Biochemist: A lone tryptophan marks this site, where an antibody Fv meets a large alphaproteobacterial exoprotein involved in heme utilization or adhesion.

The target, possibly a single domain, is: MIRFATMSAAAAVALSVLSSLPASARTPYDGAWSVVIITDRGTCDRAYRYSVQITDGIVRYSGEMGMDFRGRVGRGGSVAVSVAAGGSRADGTGRLGQSYGGGSWRGNSSTGQCSGRWTAERR

The starting antibody is: VH: EVQLVQSGAEVKKPGESLKISCKGSGYDFGNHNIGWVRQMPGKGLEWMGLIYLYDLETEYSPSFQGQVTISADKSITTAYLQWSSLKASDTAMYYCARQGNFLALYADSWGQGTLVTVSS VL: DIVMTQTPLSSPVTLGQPASISCRSSQSLVSKSGINLLSWLQQRPGQPPRLLIYEAKYRFSGVPDRFSGSGAGTDFTLKISRVEAEDVGVYYCMQLIQPPYTFGGGTKVEIK

Folding the sequences together gives this model.
Amino acid sequence: MIRFATMSAAAAVALSVLSSLPASARTPYDGAWSVVIITDRGTCDRAYRYSVQITDGIVRYSGEMGMDFRGRVGRGGSVAVSVAAGGSRADGTGRLGQSYGGGSWRGNSSTGQCSGRWTAERR
Amino acid sequence: EVQLVQSGAEVKKPGESLKISCKGSGYDFGNHNIGWVRQMPGKGLEWMGLIYLYDLETEYSPSFQGQVTISADKSITTAYLQWSSLKASDTAMYYCARQGNFLALYADSWGQGTLVTVSS
Amino acid sequence: DIVMTQTPLSSPVTLGQPASISCRSSQSLVSKSGINLLSWLQQRPGQPPRLLIYEAKYRFSGVPDRFSGSGAGTDFTLKISRVEAEDVGVYYCMQLIQPPYTFGGGTKVEIK
Repeated sequence: MIRFATMSAAAAVALSVLSSLPASARTPYDGAWSVVIITDRGTCDRAYRYSVQITDGIVRYSGEMGMDFRGRVGRGGSVAVSVAAGGSRADGTGRLGQSYGGGSWRGNSSTGQCSGRWTAERR
Repeated sequence: EVQLVQSGAEVKKPGESLKISCKGSGYDFGNHNIGWVRQMPGKGLEWMGLIYLYDLETEYSPSFQGQVTISADKSITTAYLQWSSLKASDTAMYYCARQGNFLALYADSWGQGTLVTVSS
Repeated sequence: DIVMTQTPLSSPVTLGQPASISCRSSQSLVSKSGINLLSWLQQRPGQPPRLLIYEAKYRFSGVPDRFSGSGAGTDFTLKISRVEAEDVGVYYCMQLIQPPYTFGGGTKVEIK
């Protein structure tokens, strides 16, 4: 009956218990973060500050209209974020620690190509 | 949710000073630049300048350089437009607008306007 | 300064009929990204301006699909496929390629 159960059902606790968990589990990085995006190269504005929320490893931002924002924090604190609006797109990567994080980004904004860094601080 | 709420209408005399305000809510105020736009009675729109809210630096249209001061107080999420000595020709509707974001330059939210009337 | 010229100055339109507004700039509005930095704004009577179209062709959030933008370089067009009573107002193009940012003179759309 539980050959699967011998391994997986025994370990898996299987269907009923695991089905009560979300597809994405909470991470140590969940919570509120203040992110500063700094332009090092290109025509973009100097810097932007965002208050973001991480929930189950998903980065969320409100208050931007007309932008398609997607972001995720994986195991070990790895960050991948993309944002798009009209003909423009930017992508960021990096890492979060316990209270701080940082990385780089590059994009093709409406005014031209830009790149730079970002830093994050837990709020 | 994003709102820009401006101070009320003003009736002034030539030579008086004035400071009007634009309060932002529903977003991270420092993430967007605030621009000011003049509309004289029965006329079109004129860009006056903007303030970069991250570092509070300003940029003015040459037509308005030295005529007004643009400023902001981030602690109360408010931008300002200010005259030291009003003229009758300053009679107009003044709008603030949220300009620029990380990717694109467009004015996506506008205040309701502040009517300034300057007459003797 | 980049001069923005709109035509016509006034566009009386029968309800349900199309309207077309032209905007011409004195210089190219194409950015280094190949994007036309031209916005279309609507100002209904007694109201502040409202963003309709950005980057020449993208409808802003909440704008009905009867509004469309086209053009490139120095020549741009805003079209309203079927004018409704709520579309009465003045329409402005605005260039965002370089400061000072400048507007066209406006086109008044009204019902005849």

Structural biologist: Every structure and change in binding here is predicted, not measured. H: and L: mark the heavy and light chains, target residues have no prefix, and numbering is sequential along each chain. The reference is the best design so far.

Biochemist: H:Y54 rests against V36 and A47, and L:Y58 against G86 and G87. Do H:Y54V and L:Y58I together make a weaker binder?

Structural biologist: Yes, weaker in the prediction, with no reliable pose. The smaller side chains may cover less surface, but their effects cannot be separated.

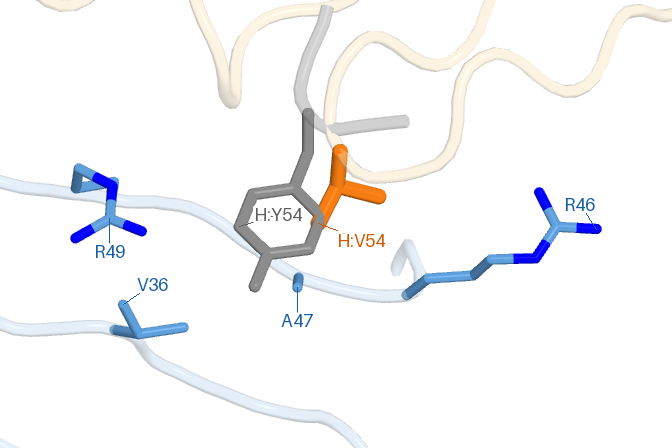
H:Y54V beside V36, R46, A47 and R49, with the old side chain gray, the new orange and the target blue. These views use one predicted model apiece and draw its polar contacts as dashes; the text goes by what most predictions agree on, which may be fewer bonds.

Biochemist: H:L105, in CDR-H3, lies against T111. Does H:L105F hold the target more firmly?

Structural biologist: No, less firmly, as modelled. Its backbone hydrogen-bonds to S110, but the T111 packing disappears, so the ring may fit less well than leucine.

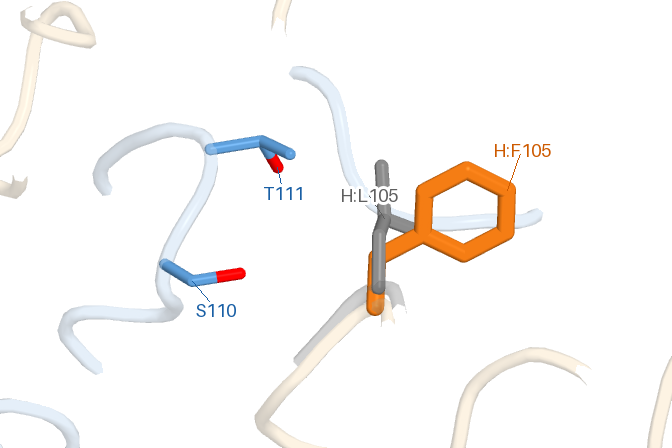
H:L105F beside S110 and T111.

Biochemist: Imagine H:Y27T, H:L103Y and L:K32L together. H:Y27 grazes G63, and L:K32 grazes T111 and G112. H:L103 nestles among V83, A84, A85, S88 and R89, its backbone bonded to S110. How does affinity compare?

Structural biologist: Predicted affinity is lower. The pose changes: H:Y103 only brushes Y100 and T119, L:L32 meets D45, and H:T27 has no lasting contact. Tyrosine may be too large for the leucine's niche, though any of the three could contribute.

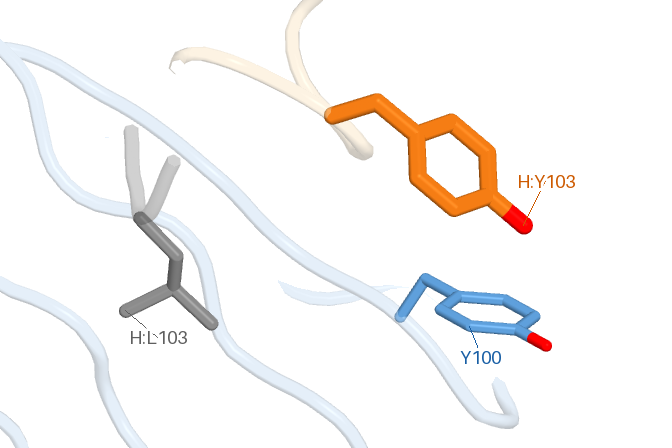
H:L103Y near Y100, with the old binder overlaid on the new pose.

Biochemist: In CDR-H1, H:N31 touches Y50 and hydrogen-bonds to Y61 and the R49 backbone. Should H:N31Y be avoided?

Structural biologist: No, it boosts predicted binding and becomes the reference. The ring spans V36, A47, Y48 and R49, and H:D28 gains a salt bridge to R49. Covering these strands probably outweighs the lost hydrogen bonds, including those to Y61 and E64.

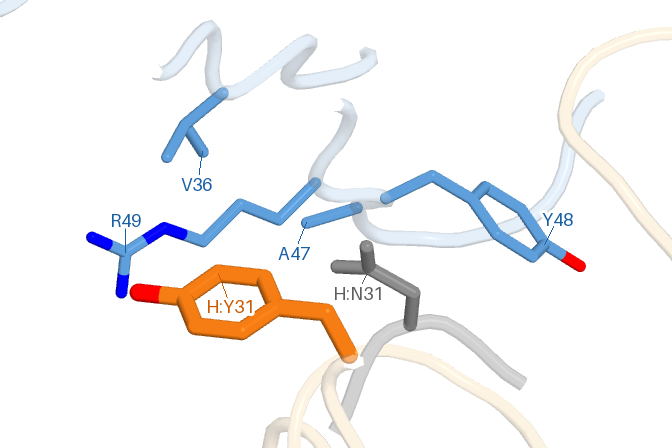
H:N31Y beside V36, A47, Y48 and R49, with the old binder overlaid on the new pose.

Biochemist: H:H32 contacts Y48 and Y50. In CDR-H2, H:Y52 contacts D45 and R46, and H:D55 forms a salt bridge with R46. True or false: H:H32G, H:Y52K and H:D55E together reduce binding.

Structural biologist: False; predicted binding improves, and all three carry forward. Yet H:G32 only skims A47 and Y48, H:K52 hardly reaches D45, and H:E55 touches R46 without the bridge. Lysine may suit the acidic D45, but the contacts do not explain the gain.

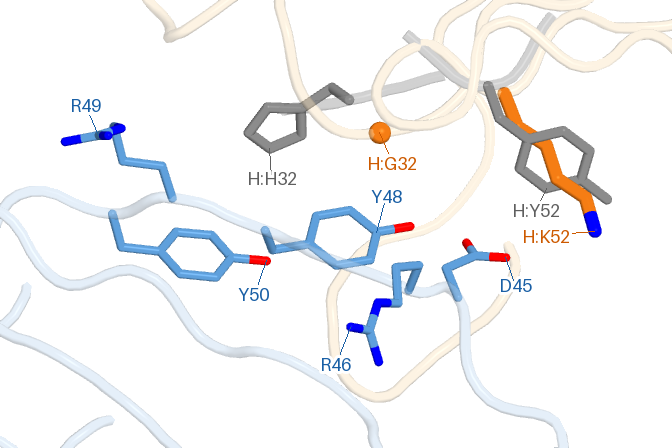
H:H32G and H:Y52K beside D45, R46, Y48 and Y50.

Biochemist: H:F102, in CDR-H3, sits among I37, Y48, Y50, V83, A90 and that tryptophan, W105. Would H:F102V hurt the grip?

Structural biologist: Yes, predicted binding weakens greatly. Valine keeps only Y48 and loses a backbone hydrogen bond to Y50. It is presumably too short to fill this hydrophobic pocket.

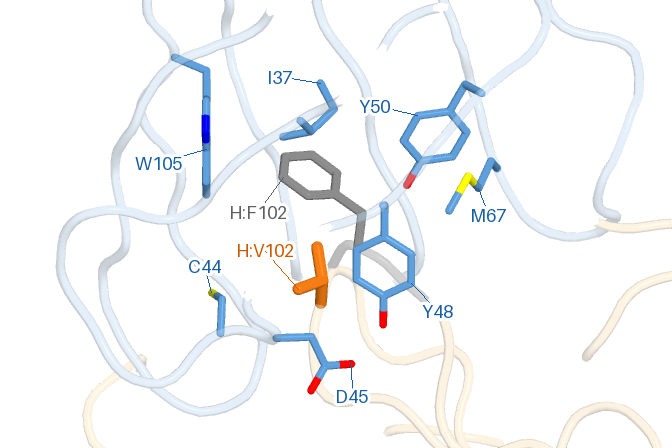
H:F102V beside I37, Y48, Y50 and W105.

Biochemist: H:D108 grazes M65, while L:S33, in CDR-L1, hydrogen-bonds to N108 and the backbones of S109 and G112. Do H:D108A and L:S33H make a weaker binder?

Structural biologist: Not weaker, about equivalent as computed, so the reference stays. Alanine makes no lasting contact. Histidine keeps the N108 bond and trades the others for packing and a bond to the Q113 backbone, perhaps an even exchange.

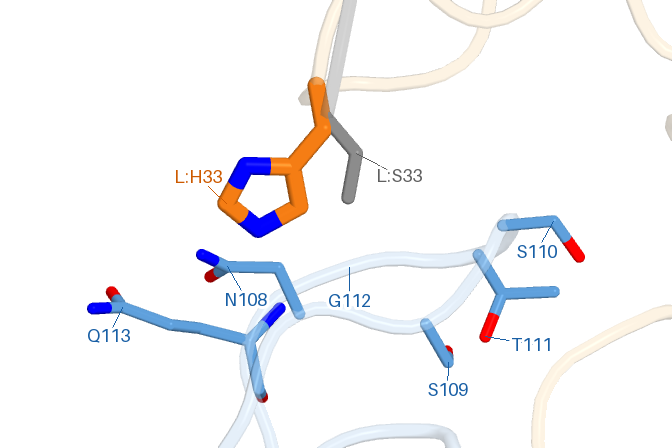
L:S33H beside N108, S109, G112 and Q113.

Biochemist: H:R98 brushes M65, and L:E55, in CDR-L2, hydrogen-bonds to the G87 backbone. Is the target held more firmly with H:R98W and L:E55L?

Structural biologist: No, far less firmly by prediction, and no dependable pose emerges. Leucine's side chain cannot make that bond, and tryptophan might distort the base of CDR-H3; either could be responsible.

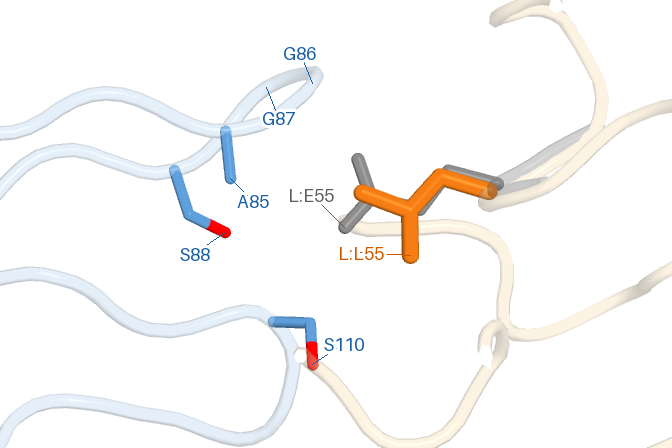
L:E55L near G86, G87 and S88, overlaid on the earlier pose.

Biochemist: Imagine only L:Y58T, removing the CDR-L2 ring that covers G86 and G87. How does affinity compare?

Structural biologist: Predicted affinity is roughly unchanged, and the reference stays. Threonine just grazes G86, so the ring seems dispensable. That casts suspicion on H:Y54V in the first candidate, although isoleucine may behave differently from threonine.

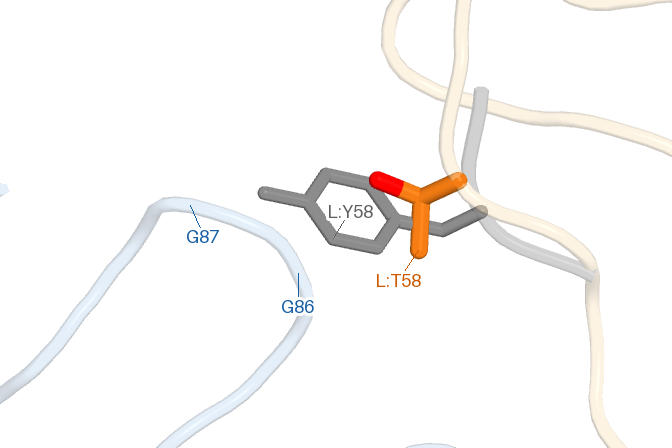
L:Y58T beside G86 and G87.

Biochemist: L:P99, in CDR-L3, has no persistent target contact. Should L:P99S be avoided?

Structural biologist: Not necessarily; it is predicted to be neutral, though it is not kept. Serine also stays clear of the target, which probably explains why, even though H:F102 loses its V83 contact.

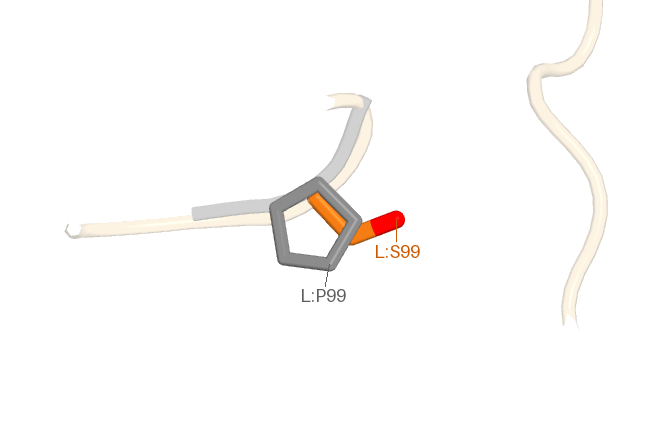
L:P99S, with no target residue near enough to draw.

Biochemist: H:D28 lies against R49 in a salt bridge, and H:G32 skims A47 and Y48. True or false: with H:D28Y and H:G32S, binding falls below the reference.

Structural biologist: False; it is expected to bind better, and this becomes the reference. H:Y28 stretches over R49, Y50 and S51, while H:S32 makes no lasting contact. H:K52 gains a salt bridge to D45, and H:L103 a backbone bond to S88. Broader packing plausibly helps, though serine may contribute by shaping the loop.

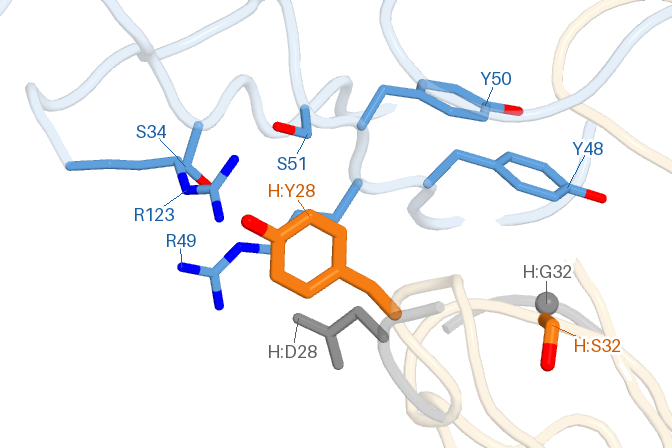
H:D28Y and H:G32S beside Y48, R49, Y50 and S51.

Biochemist: H:G100 hardly reaches Y48, and L:L37 leans on S110. Would H:G100L with L:L37S hurt the grip?

Structural biologist: Yes, modelled binding weakens. H:L100 only brushes D45 and E64, L:S37 still meets S110, and H:L103 loses A85. CDR-H3 may need glycine's flexibility, but the contacts leave the cause uncertain.

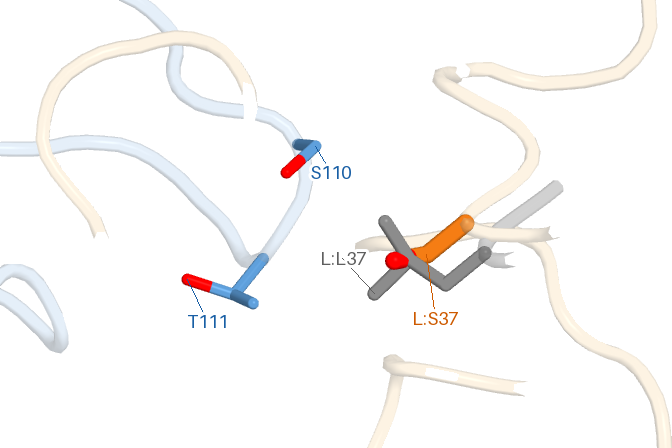
L:L37S beside S110 and T111.

Biochemist: L:I35 contacts G87 and S110, and framework residue L:Y54 rests on G86, hydrogen-bonding to its backbone. Do L:I35L and L:Y54Q make a weaker binder?

Structural biologist: No, a comparable one by prediction, and neither is kept. Leucine adds S88, while glutamine only skims A85 and G86. Elsewhere L:E55 gains a hydrogen bond and H:L103 loses some, so the changes may cancel.

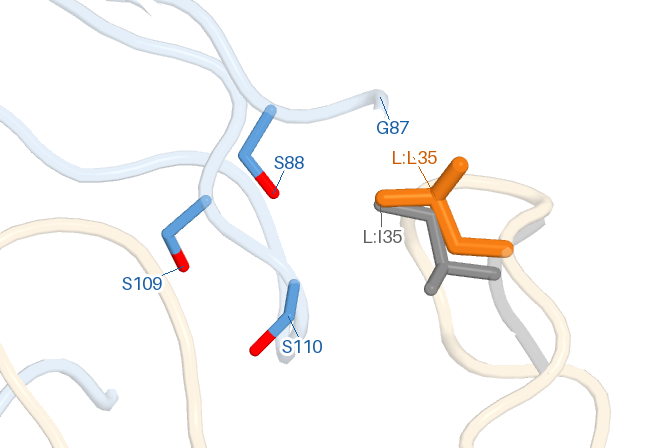
L:I35L beside G87, S88 and S110.

Biochemist: H:L103 occupies its niche between V83 and R89, also touching S109, and L:Y54 holds G86. Do H:L103N and L:Y54H bind the target more firmly?

Structural biologist: No, the predicted hold is far weaker, with no trustworthy pose. Since glutamine seems tolerated in place of L:Y54, I suspect polar asparagine in a largely nonpolar niche, though neither replacement is isolated.

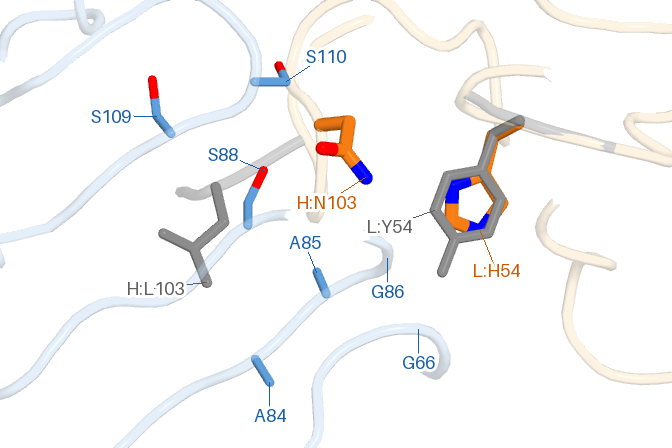
H:L103N and L:Y54H near A84, A85, G86 and S110, overlaid on the earlier pose.

Biochemist: Imagine H:Y28E with L:I35Y, replacing the ring on R49, Y50 and S51 and the isoleucine on G87 and S110. What happens to affinity?

Structural biologist: It is predicted to be lower. Glutamate forms a salt bridge with R49 but gives up Y50 and S51, whereas L:Y35 adds S88 and a bond to the G87 backbone. The lost heavy-chain ring seems the likelier cause.

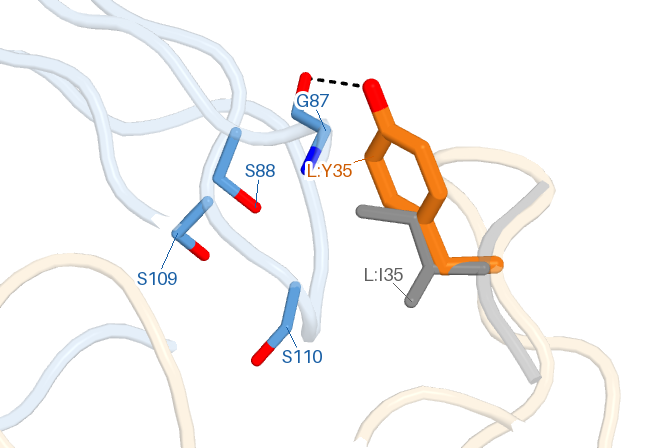
L:I35Y beside G87, S88 and S110.

Biochemist: H:Y28 covers that same strand, H:E55 touches R46, and H:A104 grazes A85 and S110. Should the combination H:Y28D, H:E55D and H:A104V be avoided?

Structural biologist: Yes, computed binding drops. H:D28 pairs with R49 and bonds to S51 but misses Y50. H:D55 loses R46, and H:V104 takes over A85 from H:L103. Again a salt bridge may be a poor substitute for the ring, though the other replacements cloud that reading.

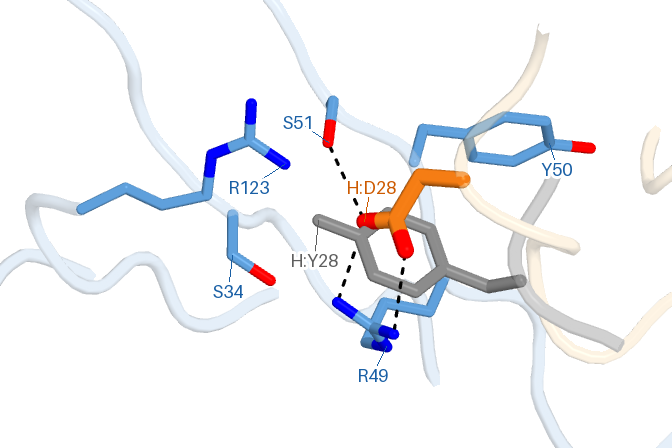
H:Y28D beside R49, Y50 and S51.

Biochemist: H:Y31 covers V36, A47, Y48 and R49, and H:K52 pairs with D45. True or false: H:Y31W with H:K52L binds less well.

Structural biologist: True, far less well by prediction, and the pose is uncertain. Tryptophan may be too bulky and leucine cannot form the salt bridge; either or both could matter.

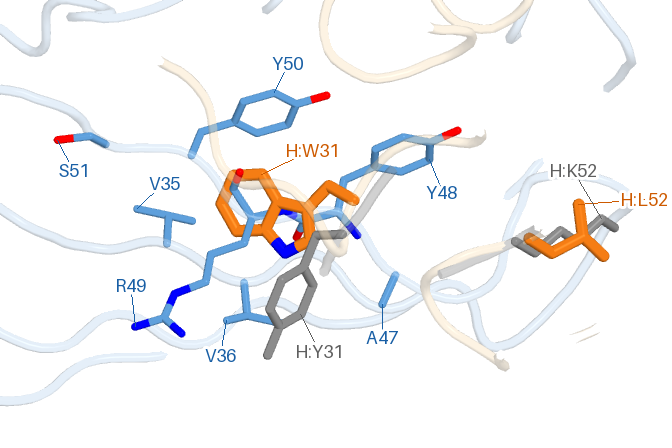
H:Y31W and H:K52L with V36, A47, Y48 and R49, overlaid on the earlier pose.

Biochemist: Which design comes out best overall?

Structural biologist: The one carrying H:D28Y, H:N31Y, H:H32S, H:Y52K and H:D55E. It is predicted to bind far better than the start, with a confidently modelled interface.

Its sequence is: VH: EVQLVQSGAEVKKPGESLKISCKGSGYYFGYSNIGWVRQMPGKGLEWMGLIKLYELETEYSPSFQGQVTISADKSITTAYLQWSSLKASDTAMYYCARQGNFLALYADSWGQGTLVTVSS VL: DIVMTQTPLSSPVTLGQPASISCRSSQSLVSKSGINLLSWLQQRPGQPPRLLIYEAKYRFSGVPDRFSGSGAGTDFTLKISRVEAEDVGVYYCMQLIQPPYTFGGGTKVEIK

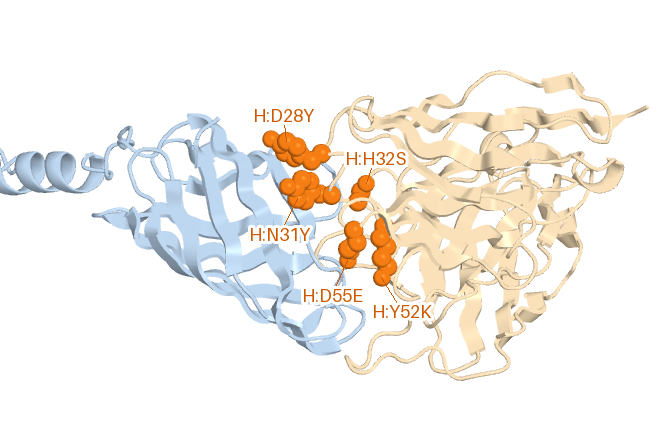
The final complex, with the target pale blue, the binder pale orange and side chains differing from the start as orange spheres.

Biochemist: So what does this target want from a binder?

Structural biologist: The predictions favor hydrophobic anchors in CDR-H3: the ring of H:F102 in the W105 pocket and, on less direct evidence, H:L103 beside V83 and A85. They favor tyrosines across the strand around R49, clearly H:Y31 and probably H:Y28. Around these, the best design pairs positive H:K52 with D45 and keeps aromatic H:Y54 and hydrogen-bonding L:E55, each supported only by combined replacements.

Several light-chain edge positions appear tolerant. The predictions argue against shrinking H:F102 or putting phenylalanine at H:L105 and, more tentatively, against making H:L103 polar or bulky or trading H:Y28 for an acid.